# Substitutions in a minibinder against YabP

The target is sporulation protein YabP from Bacillota.

Target sequence: MDNNSLHFEQTPYHHICLKDRKSLELTGVKKIESFDSYEFLIETSLGYLNITGSELTLVRLDQDQNEVSIKGNIDSMSYVSDKKKSHQKEKGFSKLLK

Starting minibinder, 88 residues: SIEAKKEFIAELIALIARTYMKRKGKEIDELDEEDLEEVAKRAADLLSKLEDPDAKSLLIEVAKRGKKKYKKEKIQKFLSALLEKLEQ

The predicted pose of the binder on its target:
Amino acid sequence: MDNNSLHFEQTPYHHICLKDRKSLELTGVKKIESFDSYEFLIETSLGYLNITGSELTLVRLDQDQNEVSIKGNIDSMSYVSDKKKSHQKEKGFSKLLK
Amino acid sequence: SIEAKKEFIAELIALIARTYMKRKGKEIDELDEEDLEEVAKRAADLLSKLEDPDAKSLLIEVAKRGKKKYKKEKIQKFLSALLEKLEQ
């Protein structure tokens, strides 16, 4: 069965645009796994992206376009290429709030 | 759509709480009132940084819907604290 020929279902390209180490625009975002003012863990179409810094904040999330905008002081970005950072089970708030 | 925005806001609230619990090494039953107040504060602070002018009213609706839907005491206390901060 060829499902792909029916939907144009390519995941959006994953792009990172970093401006002045202060503003970070991401595409190809599937979900934000965790975030606080020091660290974001984001599932992208090409894997999990870990972003570290200070005063980090989420300023825009566009579900329809799979985009995320982050501002703050960005120190590092690295992909988790292995499953060593496995997902924690979704318990408590995330299931109950939905 | 508005319902999609509400679902995203609900997911963001849950994400803030999950991140807090992970960082503190606590499960939901281990959160005390100070924890719940802090998570509520972080959720309210997120609104001040979002660029969507509807975000506050939608978050209030999401929190009220959640209080009707979920009866667990920890969730009730969290959502009450959140609504209190949003309506100040």
């Amino acid at each position: 069965m060829d499902n792909n020929s029916l939907h144009f279902e390519q995941t959006p390209y994953h792009h990172i645009c970093l401006k002045d180490r202060k503003s970070l625009e991401l595409t190809g975002v599937k979900k934000i796994e965790s975030f606080d003012s020091y660290e974001f863990l984001i599932e992208t179409s090409l894997g999990y992206l870990n972003i570290t810094g200070s005063e980090l904040t989420l300023v825009r999330l566009d579900q329809d376009q799979n985009e995320v905008s982050i501002k703050g002081n960005i120190d590092s970005m690295s992909y988790v290429s292995d499953k060593k950072k496995s997902h924690q089970k979704e318990k408590g708030f995330s299931k109950l709030l939905k | 759509s508005i319902e999609a925005k509400k679902e995203f806001i609900a997911e963001l609230i849950a994400l803030i709480a999950r991140t807090y619990m992970k960082r503190k090494g606590k499960e939901i039953d281990e959160l005390d009132e100070e924890d719940l107040e802090e998570v509520a504060k972080r959720a309210a602070d997120l609104l001040s940084k979002l660029e969507d002018p509807d975000a506050k009213s939608l978050l209030i609706e999401v929190a009220k819907r959640g209080k009707k839907k979920y009866k667990k005491e920890k969730i009730q206390k969290f959502l009450s604290a959140l609504l209190e901060k949003l309506e100040q």

Nothing here was measured: the structures and the effects on binding are all computed predictions.

## 1. F8A

The starting design is the first template. In its first helix, Phe8 rests against the target's Leu61 and Gln63. Does F8A help or hurt?

Result: It helps predicted binding, and this mutant becomes the template. Ala8 only grazes Gln63, while elsewhere the binder's Glu51 gains a salt bridge to the target's Lys71. The aromatic ring appears dispensable, and removing it may let the binder settle more comfortably.

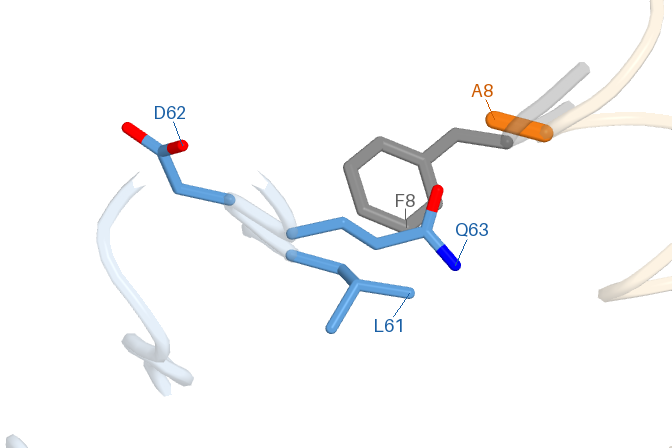
F8A beside the target's Leu61, Asp62 and Gln63, with the old side chain in gray, the new one in orange and target residues in blue. These views use one predicted model apiece and draw its polar contacts as dashes; the text counts only contacts that most of the models share.

## 2. L12D

One helical turn along, the binder's Leu12 lies against the target's strand residues Leu58 and Leu61. Does L12D improve binding to the target?

Result: No, it makes predicted binding far worse, and Leu12 stays. The mutant cannot be placed on the target with confidence. A likely reason is the cost of stripping water from a carboxylate and setting it among leucines, which offer no polar partner in return.

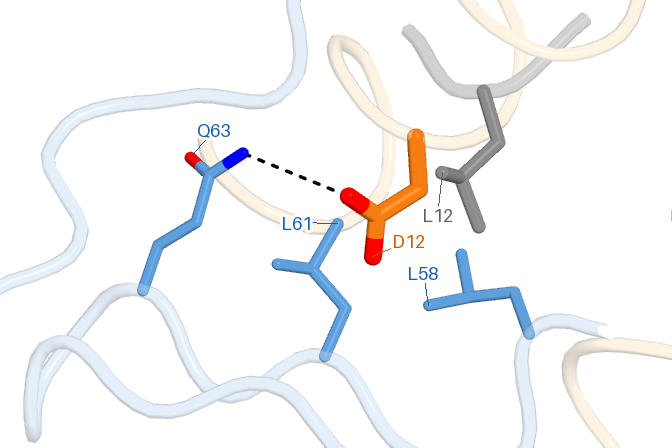
L12D with the target's Leu58, Leu61 and Gln63.

## 3. L50D

Leu50, in the loop after the binder's second helix, touches the target's Val59. Is L50D a gain-of-affinity substitution?

Result: No, it sharply reduces predicted affinity, so the template is unchanged. No reliable bound arrangement emerges. Leucine probably helps hold this loop against a nonpolar stretch of the target's strand, whereas a charged aspartate would rather stay in water.

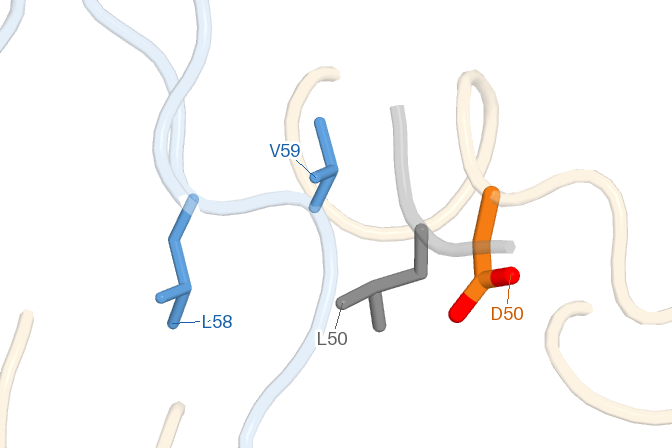
L50D, overlaid on the template's pose, with the target's Leu58 and Val59.

## 4. M21K

Met21, late in the binder's first helix, touches the target's Phe93 in the starting design but has no consistent partner in the template. What verdict would you give M21K?

Result: Unfavourable; predicted binding goes down, and Met21 is kept. The mutant's position on the target is uncertain, and the template's contacts do not explain the loss. Methionine may support a hydrophobic cluster that tolerates a charge poorly.

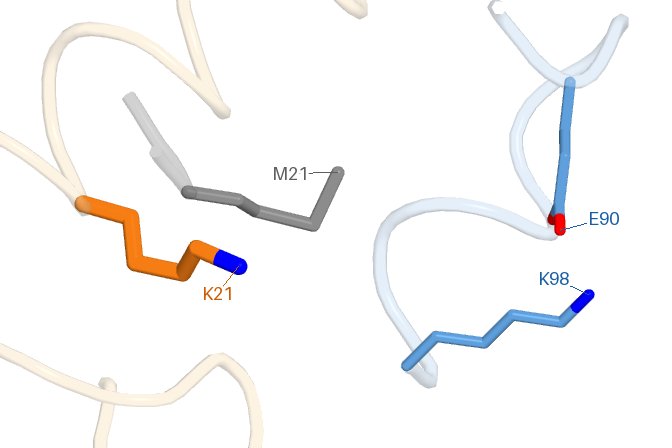
M21K with the target's Glu90 and Lys98.

## 5. E51T

The binder's loop residue Glu51 leans on the target's Val59, shares a backbone hydrogen bond with it and forms a salt bridge with the target's Lys71. What is the impact of E51T on binding strength?

Result: Computed binding strength decreases, and the substitution is dropped. The binder no longer has a well-defined placement. Threonine could in principle make the same backbone bond, so the cause probably lies in the side chain, perhaps in the loss of the charge that pairs with Lys71.

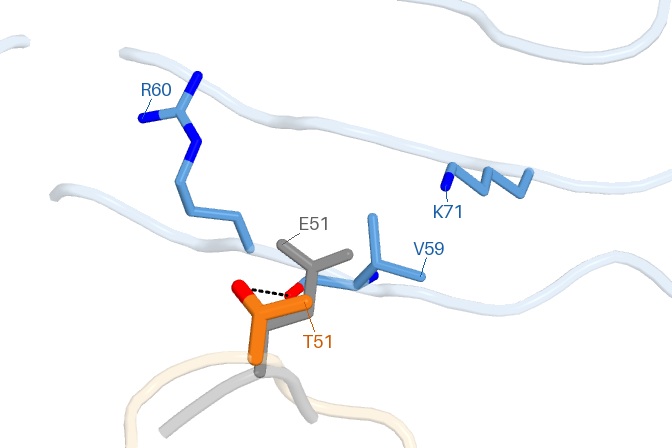
E51T with the target's Val59, Arg60 and Lys71.

## 6. E11D

Glu11, in the binder's first helix, makes a hydrogen bond to the target's Gln63. E11D keeps the charge and shortens the side chain by one carbon. Does it help or hurt?

Result: It helps in the prediction, and the template now carries F8A and E11D. Asp11 trades the Gln63 bond for a salt bridge with the target's Lys98, and the binder's Glu7 pairs with that lysine too. The shorter acid may be better placed to form a negative patch with Glu7, one turn away.

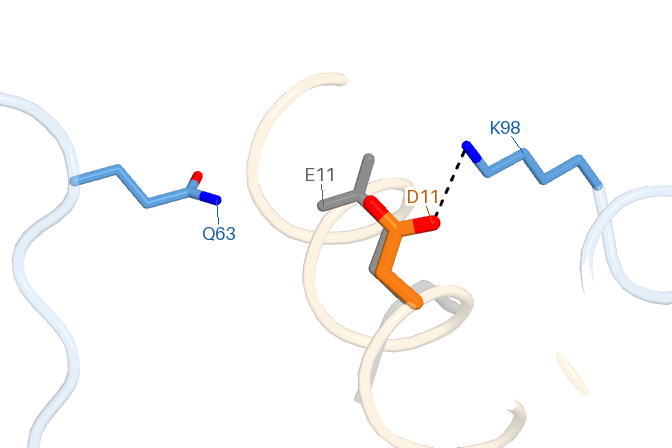
E11D with the target's Gln63 and Lys98.

## 7. K69D

From the binder's third helix, Lys69 donates a hydrogen bond to the backbone of the target's Lys98. Does K69D improve binding?

Result: No, modelled binding is worse, and Lys69 stays. Asp69 finds no lasting partner, and the binder shifts. Its Glu7 and Asp11 lose their salt bridges to Lys98, and its Ala10 leaves the target's Leu97. Instead, the binder's Asp11, Ile13 and Ala14 meet the target's Gly92 backbone, Phe93 and Lys95, respectively. Aspartate cannot replace lysine as a donor, which plausibly loosens the hold on this end of the target.

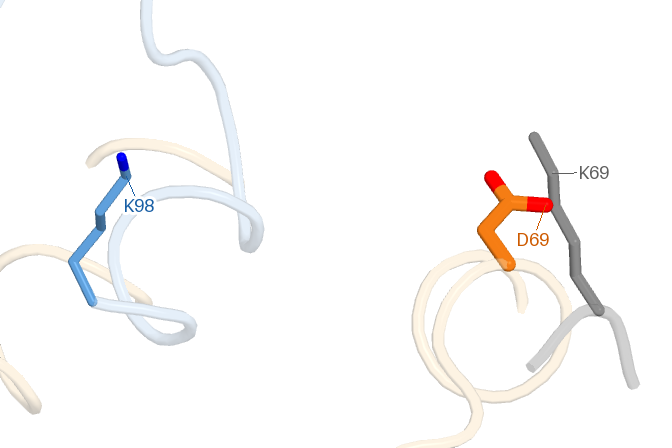
K69D with the target's Lys98.

## 8. R18Q

In the template, Arg18 of the first helix lies against the target's loop residue Glu90. Is R18Q a gain-of-affinity substitution?

Result: No, predicted affinity is about the same, and the template keeps Arg18. Gln18 only brushes the target's Glu90 and Ser94. Arginine has no salt bridge with Glu90 to lose, which may be why a neutral polar side chain serves about as well.

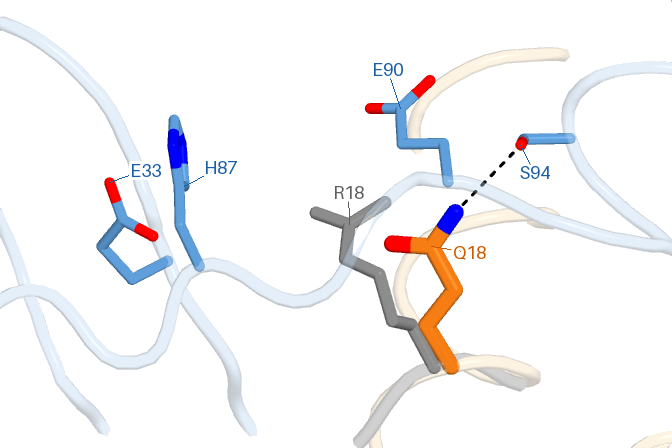
R18Q with the target's Glu33, His87, Glu90 and Ser94.

## 9. L15H

Leu15, midway along the binder's first helix, sits on a target strand, touching Ile32, Ser34 and Phe35. What verdict would you give L15H?

Result: Strongly unfavourable; predicted binding falls a long way, and the mutant is set aside. It yields no trustworthy complex to inspect. The helix passes close to the strand here, and histidine's broad, rigid ring may not fit between them.

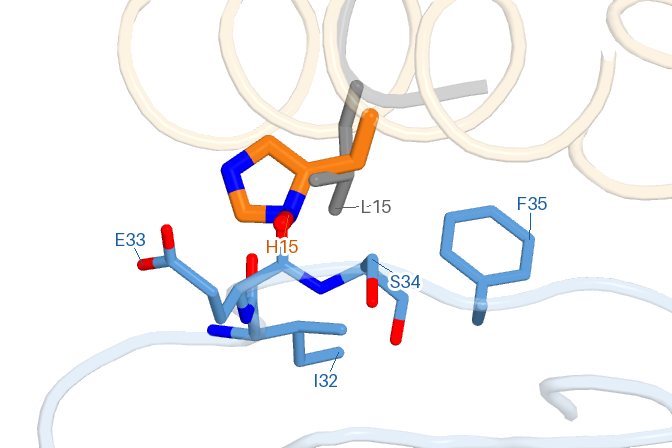
L15H with the target's Ile32, Glu33, Ser34 and Phe35.

## 10. I16V

Next door, the binder's Ile16 presses against the target's Phe35. I16V trims away a single carbon. How does it affect binding strength?

Result: Predicted binding strength decreases greatly, so Ile16 stays. Val16 still touches Phe35, but the binder's Glu7 and Arg23 lose their salt bridges to the target's Lys98 and Glu39. The target's Leu58 now meets the binder's Leu46 instead of Leu12, and the binder's Lys22 comes near the like-charged Lys84 of the target. Isoleucine's extra bulk may set the helix in a position on which distant contacts depend.

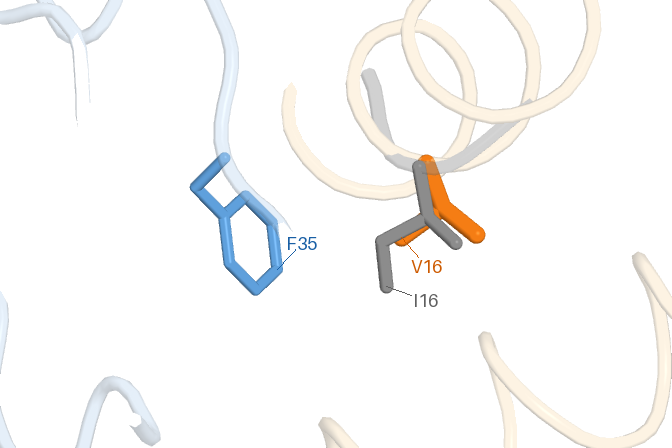
I16V with the target's Phe35.

## 11. E51K

The binder's Glu51 still touches the target's Val59, bonds to its backbone and pairs with the target's Lys71. Does reversing the charge with E51K help or hurt?

Result: It hurts predicted binding badly, and Glu51 is retained. Where the mutant would sit is unclear. Both substitutions at this position fit an electrostatic reading: threonine removes the attraction to Lys71, while lysine would turn it into repulsion.

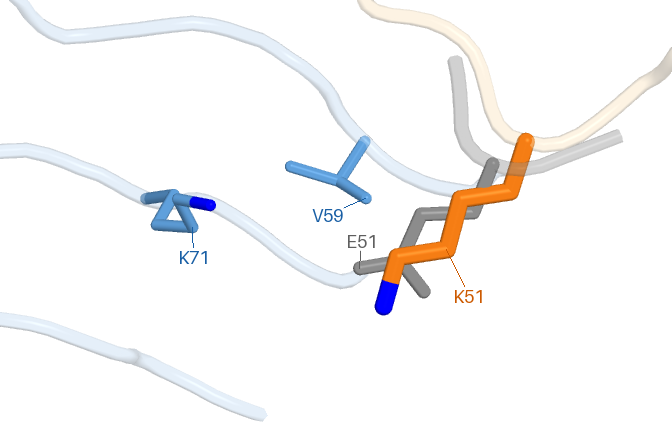
E51K with the target's Val59 and Lys71.

## 12. A10V

Ala10, in the binder's first helix, touches Leu97 in the short helix near the end of the target. Does the bulkier side chain of A10V improve binding?

Result: No, it makes computed binding worse, and Ala10 stays. Val10 keeps the Leu97 contact and also reaches the target's Lys98, so the contacts do not explain the decline. Valine's lower preference for helices, or some crowding, may outweigh the added surface.

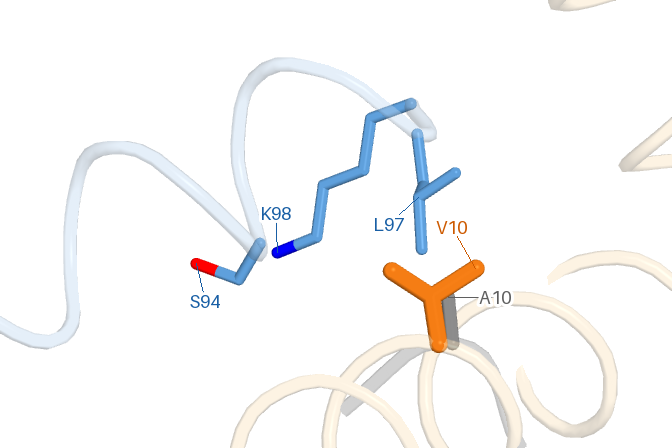
A10V with the target's Ser94, Leu97 and Lys98.

## 13. L15T

The binder's Leu15 remains in contact with the target's Ile32, Ser34 and Phe35. L15T introduces a smaller, branched side chain bearing a hydroxyl. Is it a gain-of-affinity substitution?

Result: Yes, predicted affinity improves, and L15T joins F8A and E11D in the template. Thr15 touches the same residues, so no new contact accounts for the gain. Taken with the histidine mutant, this suggests that size and shape matter more here than hydrophobicity, with a compact residue suiting the partly polar strand surface.

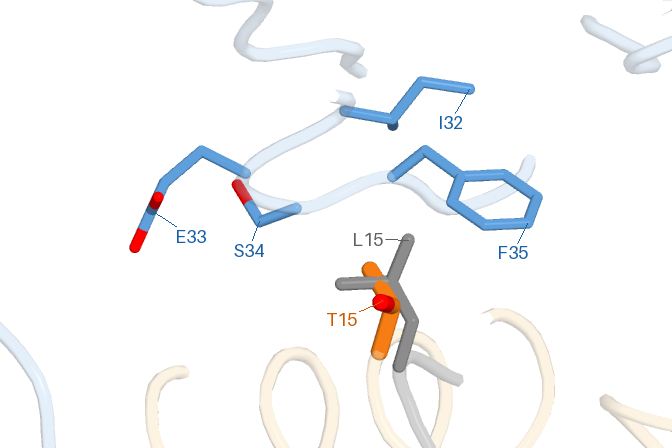
L15T with the target's Ile32, Glu33, Ser34 and Phe35.

## 14. K49N

Lys49, in the loop after the binder's second helix, rests on the target's strand residue Thr57. What verdict would you give K49N?

Result: Favourable; modelled binding goes up, and K49N is carried into the template. Asn49 hydrogen-bonds to Thr57, and the binder's Leu46 gains a backbone-to-backbone bond with the target's Leu58. The binder's Thr15 loses touch with the target's Ile32, and its Glu51 no longer pairs with the target's Lys71. The short amide may allow closer backbone pairing that outweighs these losses, and the Glu51 salt bridge appears not to be essential in itself.

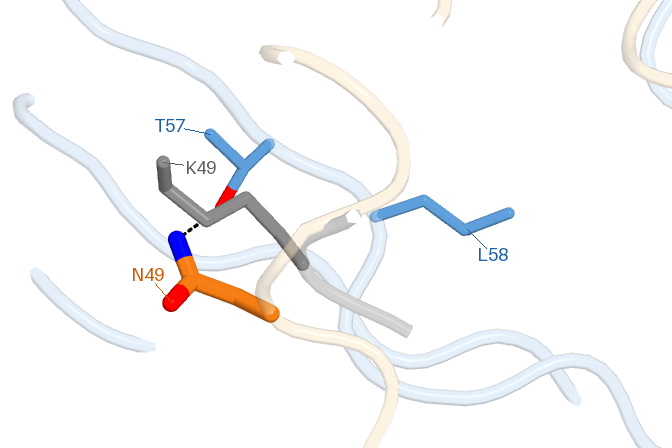
K49N with the target's Thr57 and Leu58.

## 15. L12N

The binder's Leu12 now nestles among the target's Phe35, Leu58 and Leu61. L12N supplies a neutral polar side chain of similar size. What is its impact on binding strength?

Result: Expected binding strength decreases, and Leu12 is kept. Asn12 holds on to Phe35 but loses both leucines, while the binder's Leu50 picks up the target's Arg60. Since aspartate also fares poorly, this patch seems to need a nonpolar side chain, and merely avoiding charge is not enough.

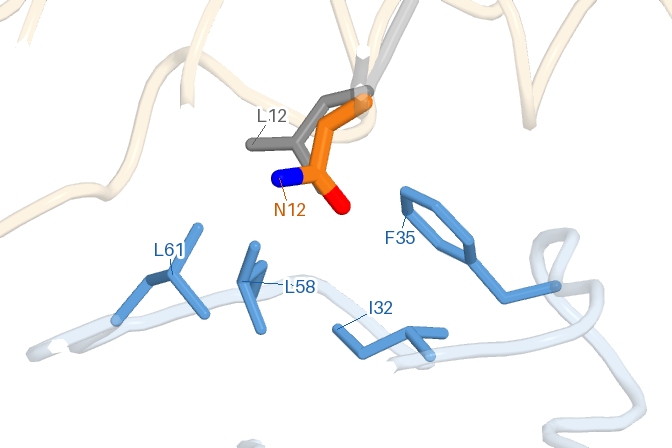
L12N with the target's Ile32, Phe35, Leu58 and Leu61.

## 16. K72E

Lys72 lies in the loop between the binder's third and fourth helices and makes no persistent contact with the target. Does K72E help or hurt?

Result: Neither; predicted binding is roughly level, and the template keeps Lys72. Glu72 does not engage the target either. The position probably faces solvent, where either charge is easily accommodated.

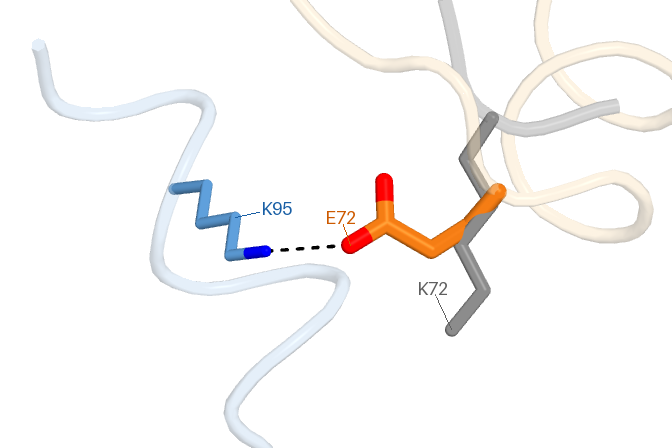
K72E with the target's Lys95.

## 17. N49S

The binder's loop residue Asn49 hydrogen-bonds to the target's Thr57. N49S exchanges its amide for a hydroxyl on a shorter side chain. Does this improve binding?

Result: No, predicted binding is worse, and Asn49 stays. Ser49 bonds to both Thr57 and the backbone of the target's Leu58. The binder's Glu51 regains the target's Lys71, and its Val62 meets the target's Leu97. However, the binder's Leu46 leaves the target's Asp36 and, although it now rests against Leu58, loses their backbone hydrogen bond. That bond, also absent with Lys49, may be worth more than the added contacts.

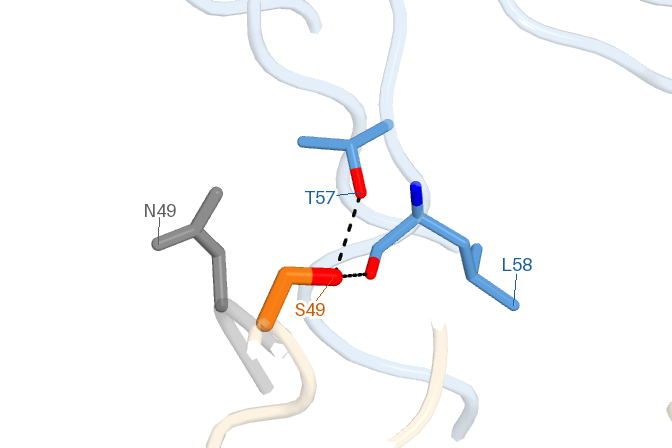
N49S with the target's Thr57 and Leu58.

## What YabP wants from a binder

The best design carries F8A, E11D, L15T and K49N. It is predicted to bind far better than the starting design, and its interface is modelled with confidence.

Final sequence: SIEAKKEAIADLIATIARTYMKRKGKEIDELDEEDLEEVAKRAADLLSNLEDPDAKSLLIEVAKRGKKKYKKEKIQKFLSALLEKLEQ

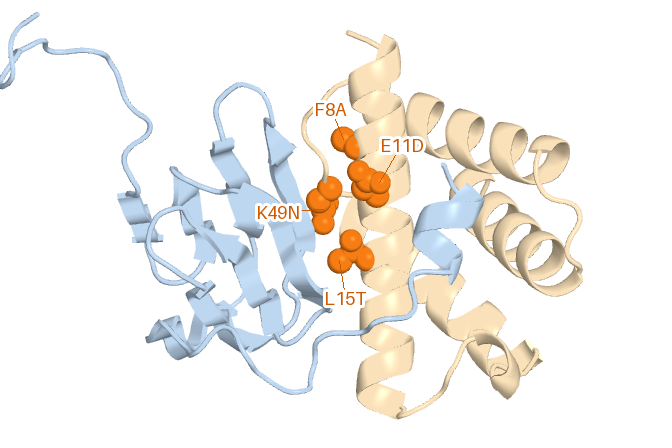
The final complex, with the target in pale blue, the binder in pale orange and the side chains changed by F8A, E11D, L15T and K49N as orange spheres.

Along the binder's first helix, the predictions favour a close fit around the target's Phe35, Leu58 and Leu61: nonpolar Leu12, the full bulk of Ile16 and a compact Thr15, with a small Ala8 nearby. The binder's Thr19 bonds to the Phe35 backbone and its Arg23 pairs with the target's Asp36 and Glu39, though no mutant tests either.

Against the target's strand from Thr57 to Val59, they favour backbone pairing through the binder's Leu46 and Glu51, supported by an amide at position 49, a hydrophobic residue at 50 and an acid at 51.

At the end of the target, Phe93, Leu96 and Leu97 are covered by largely nonpolar binder residues, including Ala10, Ala14, Met21, Tyr70 and Ile75. The target's Lys98 is best met, among the variants modelled, by a short acid at binder position 11 and a lysine at 69.

The predictions argue against polar residues at binder position 12, acids at 50 or 69, lysine at 21, threonine or lysine at 51, histidine at 15 and valine at 10 or 16. Positions 18 and 72 appear more forgiving.